Target, an HPt domain-containing protein from an Armatimonadota bacterium: MTEQINRDQNWLNEARSRYIESGSKKISDLEQAIEEVKSDPENKNQKRRLGRLLHNLIGSGASYGFPEISEIARYMAECIKSKSKNEPRLDEETIKNLQRSLNRLRDLFKKLQAQ

Starting design, a 77-residue minibinder: GEDPVMALLALYDDDTLSRRAHAERLKAIIRALERALRSADPEDRPEYAELIRNLRAYYIEYRFDWDELDEEEADHQ

Modelled complex:
């Protein structure tokens, strides 16, 4: 038997810590993506990028044991999906819901970082 | 050797991948974690199993929820 034990647990815990530390950058990227959808509403690529960011959060929150992160991100992804699959534009109410959810994510990451 | 947990962090930090490329990398990471689980000491296995279970659930949801937004035709041509 070799020294397998500490390496696997140490780097998994390190990955969780790095994930939480990256929260400010993830929030900034989401904020910018939402702004780009607002300012360029006919561009399907902006909405696709926002979707990719949200699905990365859905996966990572679930993977590292932060289900509330995934829950909020999933709600945001549903907001952009339910409007219209043929229409890239998101209405004003949807943008406000996305911004409120982003603030919830920001607060959640801050609390996890302070822990 | 490639560290599957570090590869997972890199995957989740990359917002430039096509849906197909993201799914392929995720599947490869899951396979690598399954190999790591088989060779892990017993005290480490529950954590690997939980991570794999969560990733498999995400993979299934990801494949079914994004068909219409991530067109396999790479947006056109």
């Amino acid at each position: 038997m070799t020294e397998q034990i500490n390496r696997d647990q140490n780097w998994l815990n390190e990955a969780r810590s790095r994930y939480i530390e990256s929260g400010s950058k993830k929030i900034s990227d989401l904020e910018q993506a939402i702004e780009e959808v607002k300012s360029d509403p006919e561009n399907k690529n902006q909405k696709r990028r926002l979707g990719r960011l949200l699905h990365n959060l859905i996966g990572s929150g679930a993977s590292y044991g932060f289900p509330e992160i995934s829950e909020i991100a999933r709600y945001m992804a549903e907001c952009i999906k339910s409007k219209s699959k043929n229409e890239p534009r998101l209405d004003e109410e949807t943008i406000k819901n996305l911004q409120r959810s982003l603030n919830r994510l920001r607060d959640l990451f801050k609390k996890l970082q302070a822990q | 050797g490639e560290d599957p947990v570090m590869a997972l962090l890199a995957l989740y930090d990359d917002d430039t991948l096509s849906r197909r490329a993201h799914a392929e990398r995720l599947k490869a990471i899951i396979r690598a974690l399954e190999r790591a689980l088989r060779s892990a000491d017993p005290e480490d296995r529950p954590e690997y199993a939980e991570l794999i279970r969560n990733l498999r659930a995400y993979y299934i949801e990801y494949r079914f929820d994004w068909d219409e937004l991530d067109e396999e035709e790479a947006d056109h041509q």

The site is mostly helical. Target Gly59, Ser60, Ser63 and Tyr64 receive binder Tyr12, with target His55 and Asn56 alongside. The target also offers a hydrophobic patch at Trp11 and Leu12 and many basic residues, including Arg16, Arg18, Lys26, Arg49, Arg52 and Arg74. All structures and changes in binding here are predicted, not measured. Substitutions are always in the binder, and each variant is compared with its parent, the best design so far.

## Variant 1

Variant p.Leu17Trp with p.Glu47Leu is predicted to behave like the parent. Binder residue 47, in helix 3, gives up a salt bridge with target Arg16 and moves from target Leu12 to Asn10 and Trp11. Binder Glu50 takes over the bridge, which may offset the loss. Loop residue 17 only grazes target Arg52 either way. The parent stays.

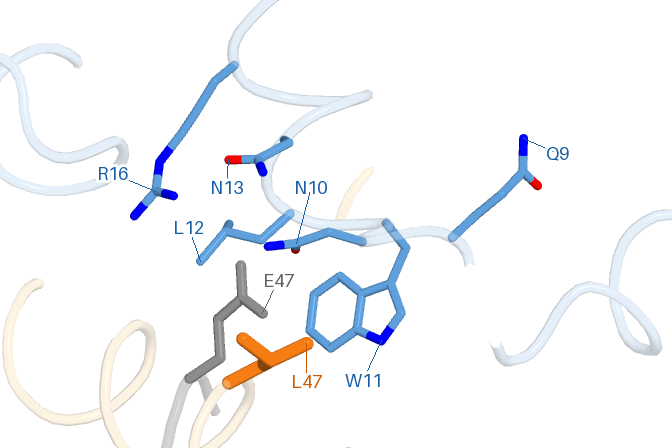
Substitution p.Glu47Leu near target Asn10, Trp11, Leu12 and Arg16, with the old side chain gray, the new one orange and target residues blue. The close-ups each come from a single predicted structure, whose polar contacts are dashed; the text goes by what most predictions agree on, which may be fewer bonds.

## Variant 2

Computationally, the binder carrying p.Leu51Phe and p.Glu68Leu binds comparably to the parent. Phe51 reaches beyond target Ser63 to Trp11, Leu12 and Tyr64, and binder Leu68 meets target Lys81. The pose shifts, however, and binder Tyr12 and Asn54 lose hydrogen bonds to the target backbone, perhaps cancelling the added packing. Neither substitution is kept.

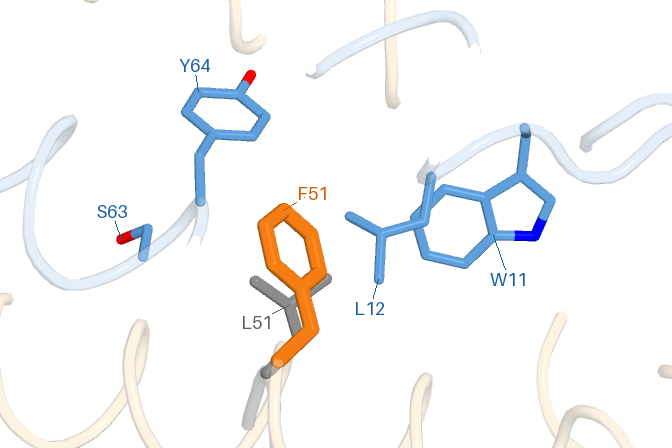
Substitution p.Leu51Phe with target Trp11, Leu12, Ser63 and Tyr64.

## Variant 3

In this binder, p.Leu9Glu greatly boosts predicted binding. Leu9, in helix 1, lies against target Ala15, Arg18, Tyr19 and Tyr64; glutamate instead forms a salt bridge with that arginine. Elsewhere, binder Glu47 and Leu51 gain contact with target Trp11, and binder Glu50 replaces Glu47 as the partner of target Arg16. The gain in this parent plausibly comes from the charge pairing, the accompanying adjustments, or both. This variant becomes the parent.

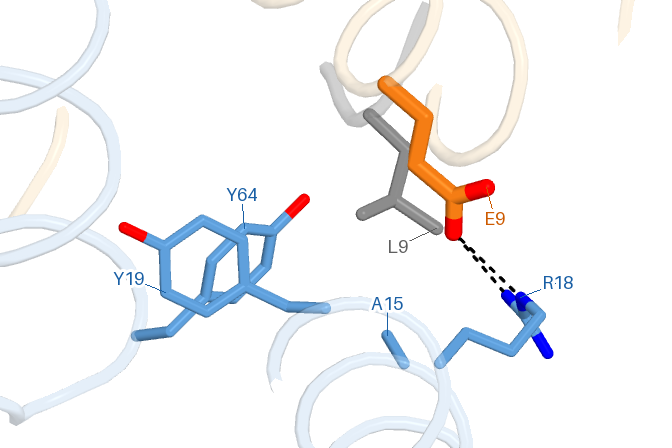
Substitution p.Leu9Glu with target Ala15, Arg18, Tyr19 and Tyr64.

## Variant 4

The computed binding call for p.Glu9Arg with p.Glu43Asp is a loss. Arg9 puts a positive charge beside target Arg18, and the shorter binder Asp43 loses the salt bridge to target Arg7. Either change could be responsible, and both are dropped.

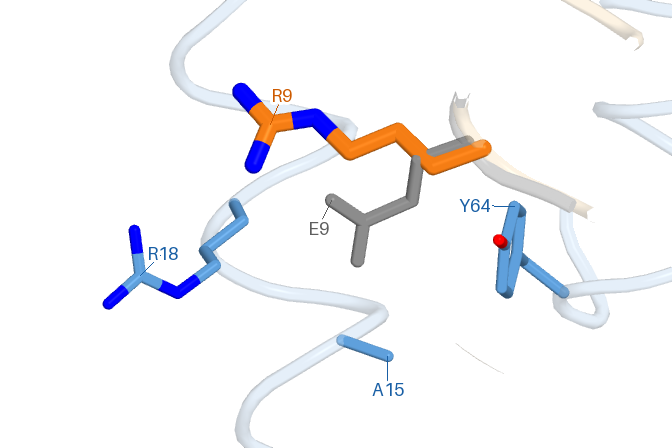
Substitution p.Glu9Arg with target Ala15, Arg18 and Tyr64.

## Variant 5

Together, p.Glu9Ser, p.Tyr58Phe, p.Glu61Ile and p.Glu73Lys are expected to make a looser binder than the parent. Binder positions 9, 61 and 73 lose salt bridges to target Arg18, Arg74 and Arg48, respectively. Binder Phe58 loses a hydrogen bond to the target His55 backbone, and the pose shifts. Removing so much acidic character probably suits this basic surface poorly, though no single cause is isolated. The parent stays.

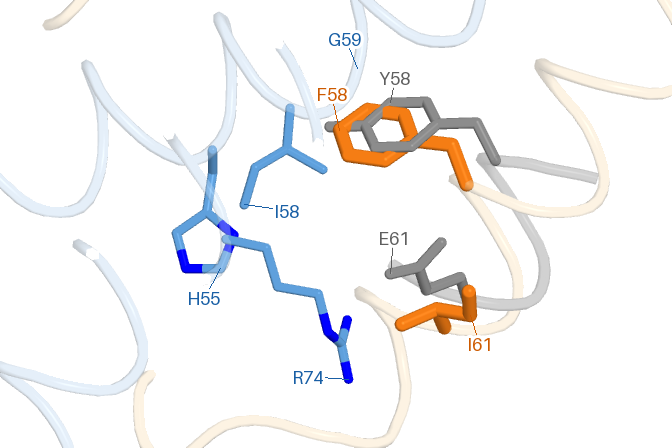
Substitutions p.Tyr58Phe and p.Glu61Ile with target His55, Ile58, Gly59 and Arg74.

## Variant 6

Variant p.Asn54Arg with p.Tyr62Thr behaves as an improved binder in the prediction. The local contacts do not explain this: Arg54 still rests on target Ser63 but loses the hydrogen bond to its backbone and approaches the like charge of target Arg16. Binder residue 62 stays against target His55.

Nearby, binder His22 and Tyr58 gain contacts with target His55, and binder Arg19 hydrogen-bonds to the target Gly51 backbone. The smaller threonine may let these neighbors settle closer. Both substitutions carry forward.

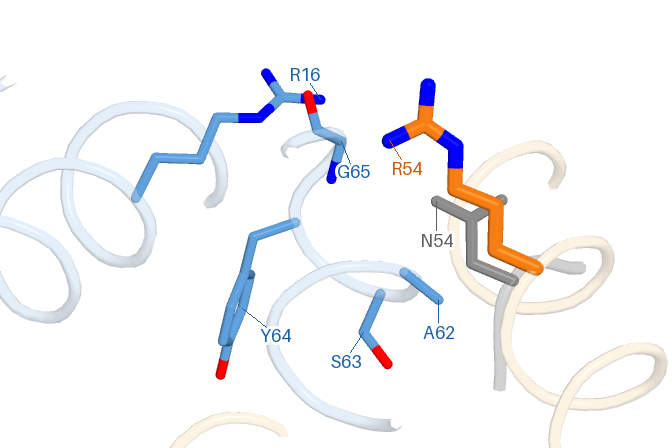
Substitution p.Asn54Arg with target Arg16, Ala62, Ser63 and Tyr64.

## Variant 7

Computationally, the binder carrying p.Tyr58His binds about as well as the parent. Histidine keeps the packing against target His55 and Gly59 without tyrosine's hydrogen bonds, and binder Arg19 loses its bond to target Gly51. Ring contact seems to matter more here than those bonds. The parent keeps Tyr58.

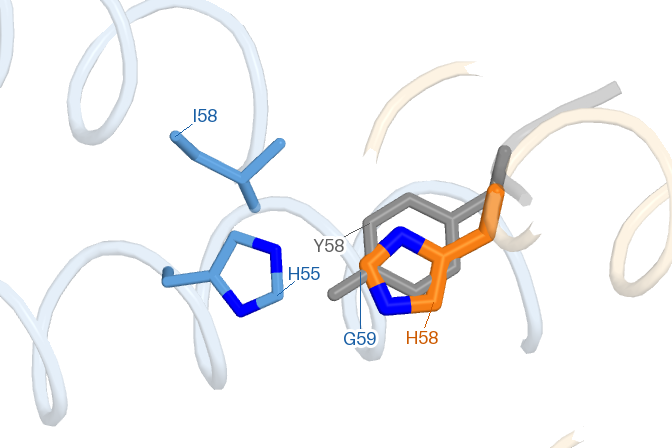
Substitution p.Tyr58His with target His55, Ile58 and Gly59.

## Variant 8

In this binder, p.Leu11Ile, p.Leu17Glu and p.Glu73Gln together sharply reduce modelled binding. Loop residue 17 loses its backbone hydrogen bond to target Arg52. Binder residue 11 remains at the fringe of target Asn56, while binder Gln73 makes fuller contact with target Arg48. Another acid near binder Asp13, Asp14 and Asp15 might disturb the loop, but the contacts do not explain so large a drop. All three are discarded.

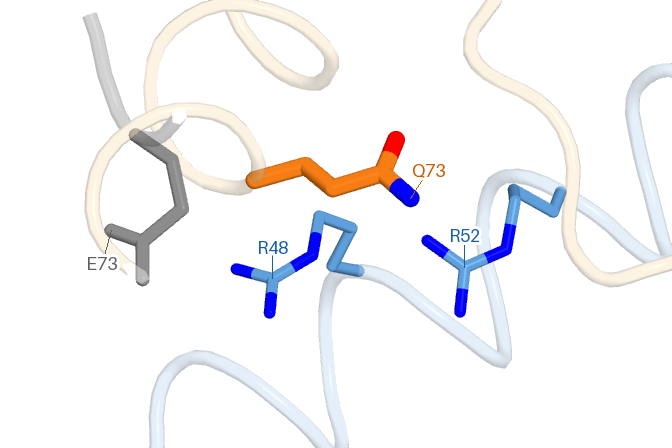
Substitution p.Glu73Gln with target Arg48 and Arg52, the old binder laid onto the new pose.

## Variant 9

The predicted binding call for p.Tyr12Gln, p.Arg19Met and p.Tyr58Phe is a loss. Gln12 hydrogen-bonds to target Ser63 and Tyr64 but lacks the ring's packing over target Asn56 and Gly59. Binder Met19 and Phe58 add packing while losing hydrogen bonds to target Gly51 and His55, respectively. Glycine leaves a flat surface that suits a ring, so uncovering it is one plausible cost. The parent stays.

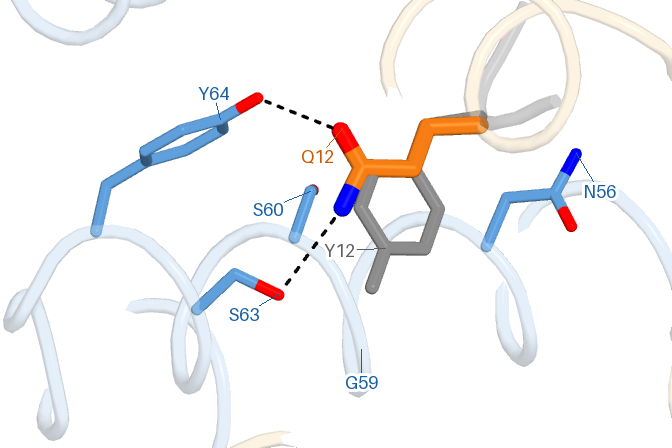
Substitution p.Tyr12Gln with target Asn56, Gly59, Ser60, Ser63 and Tyr64.

## Variant 10

The pair p.Arg54Phe and p.Leu55Phe is expected to make a far looser binder. In the parent, Arg54 lies against target Ser63 and binder Leu55 just brushes it. The variant cannot be placed reliably on the target, so crowding by two adjacent rings is only a guess. Neither is kept.

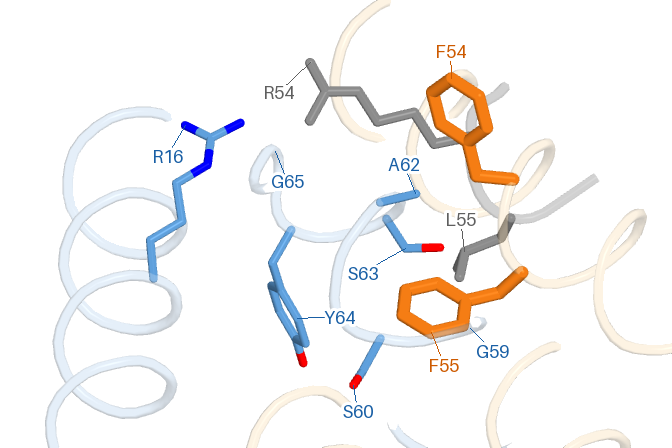
Substitutions p.Arg54Phe and p.Leu55Phe with target Arg16, Gly59, Ala62 and Ser63.

## Variant 11

The variant with p.Glu2Gln, p.Tyr12Phe, p.Glu47Ser and p.Leu55Val is modelled as an improved binder. Phe12 covers the same target residues as tyrosine without the hydrogen bonds to target Gly59 and Ser63, suggesting that the hydroxyl is dispensable. Binder Ser47 leaves target Asn10 but stays on Trp11 and Leu12, and binder Glu50 regains its salt bridge with target Arg16. Binder positions 2 and 55 make little or no contact before or after. The credit cannot be divided, and all four carry forward.

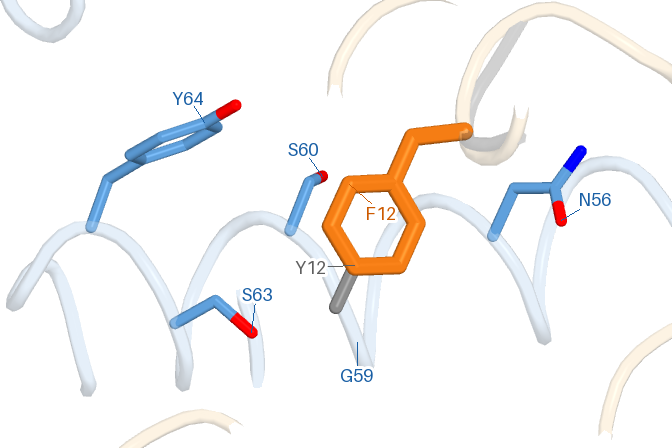
Substitution p.Tyr12Phe with target Asn56, Gly59, Ser60, Ser63 and Tyr64.

## Variant 12

Computationally, the binder carrying p.Arg19Tyr, p.Tyr58His and p.Asp65His binds favorably compared with the parent. In helix 2, binder Tyr19 keeps arginine's contact with target His55, adds packing against target Arg52, and hydrogen-bonds to the target backbone at Gly51 and Arg52. Binder His58 lies on target His55 without the former hydrogen bond, while binder Thr62 and Trp66 gain contacts there. Binder His65 has no stable partner. The new tyrosine is a plausible contributor, though it is not tested alone. All three enter the parent.

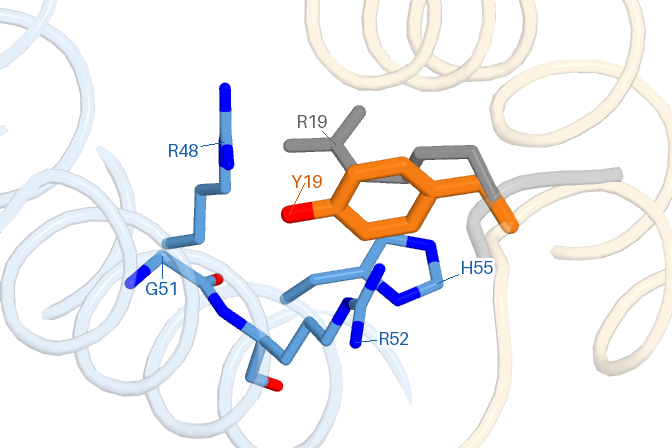
Substitution p.Arg19Tyr with target Arg48, Gly51, Arg52 and His55.

## Variant 13

In this binder, p.Leu8Asn, p.Ser18Thr and p.Tyr19Arg severely reduce predicted binding, and no trustworthy pose emerges. In the parent, Leu8 rests against target Tyr64, binder Ser18 has no lasting contact, and binder Tyr19 holds the target backbone. Earlier parents tolerate Arg19, so suspicion leans toward replacing hydrophobic Leu8 with a polar residue, without proof. The parent stays.

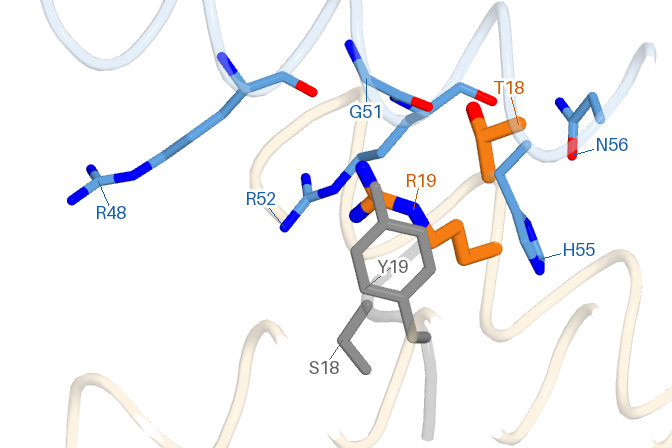
Substitutions p.Tyr19Arg and p.Ser18Thr with target Gly51, Arg52 and His55, the variant laid onto the parent's pose.

## Variant 14

The computed binding call for p.Glu73Pro is no appreciable change. Proline gives up packing against target Arg48 and a salt bridge with target Arg52. These contacts near the binder's C terminus apparently contribute little. Glu73 is retained.

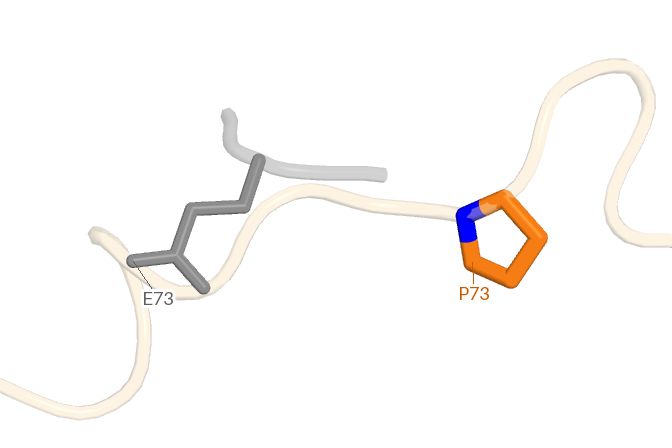
Substitution p.Glu73Pro, the old binder laid onto the new pose, with no target residue close enough to draw.

## Variant 15

Together, p.Leu17Phe, p.Arg54Thr and p.Glu73Asp are predicted to loosen binding. Thr54 avoids the like charge of target Arg16 and hydrogen-bonds to the target Ser63 backbone, while binder residue 73 moves its salt bridge from target Arg52 to Arg48. However, binder residue 17 loses its backbone bond to target Arg52, and binder His22 and Trp66 come off target His55. Those losses may outweigh the gains. None of the substitutions is kept.

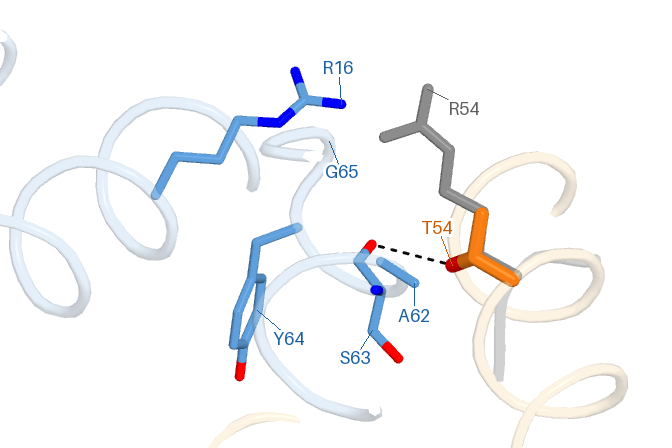
Substitution p.Arg54Thr with target Arg16, Ala62, Ser63 and Tyr64.

## Variant 16

With p.Glu9Met and p.Glu68Tyr, the modelled interaction is essentially undisturbed. Met9 exchanges the salt bridge for packing against target Ala15, Arg18, Tyr19 and Tyr64, and binder Tyr68 only skims target Lys81. The bridge therefore seems replaceable in this background, although the contacts do not explain why leucine, with the same partners, does so much worse than glutamate earlier. The parent stays.

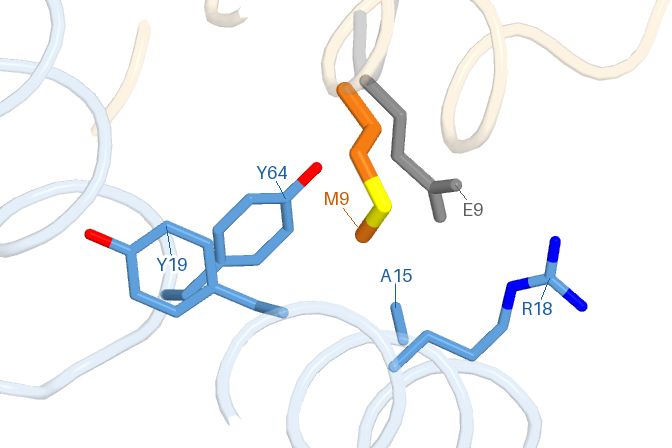
Substitution p.Glu9Met with target Ala15, Arg18, Tyr19 and Tyr64.

## The resulting design

The overall best is variant 12, predicted to bind far better than the start and with a confidently modelled interface. It carries p.Glu2Gln, p.Leu9Glu, p.Tyr12Phe, p.Arg19Tyr, p.Glu47Ser, p.Asn54Arg, p.Leu55Val, p.Tyr58His, p.Tyr62Thr and p.Asp65His.

Final sequence: GQDPVMALEALFDDDTLSYRAHAERLKAIIRALERALRSADPEDRPSYAELIRRVRAHYIETRFHWDELDEEEADHQ

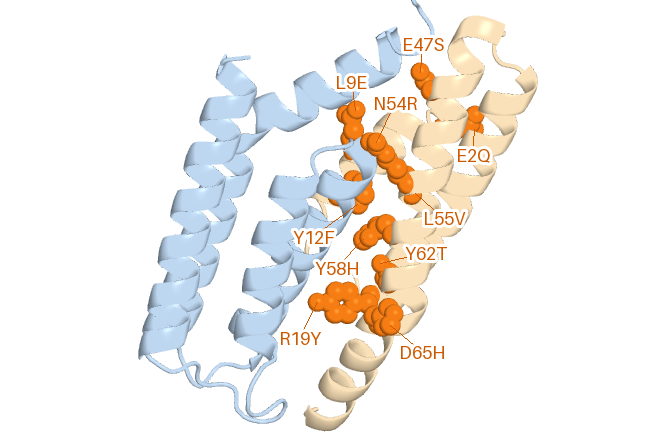
The whole final complex, target pale blue and binder pale orange, with side chains that differ from the start as orange spheres.

## What the target wants

The predictions favor an aromatic ring at binder position 12, spanning target Asn56, Gly59, Ser60, Ser63 and Tyr64, with hydrophobic binder Leu8 beside it. Around target Arg52 and His55, they favor binder Leu17 with its backbone hydrogen bond, Tyr19, tyrosine or histidine at 58, and a small Thr62. Binder Ser47, Tyr48 and Leu51 cover target Trp11. Most of these preferences are inferred from combined substitutions.

The only gain traced to one substitution is binder Glu9 opposite target Arg18, though methionine later appears tolerated. Binder Asp13, Asp15 and Glu61 also pair with basic target residues, whereas the salt bridge from position 73 looks optional.

The predictions argue against a positive charge at binder position 9, removing several acids at once, polar replacements for Leu8 or the ring at 12, changes that cost residue 17 its backbone bond, and paired bulky rings at 54 and 55.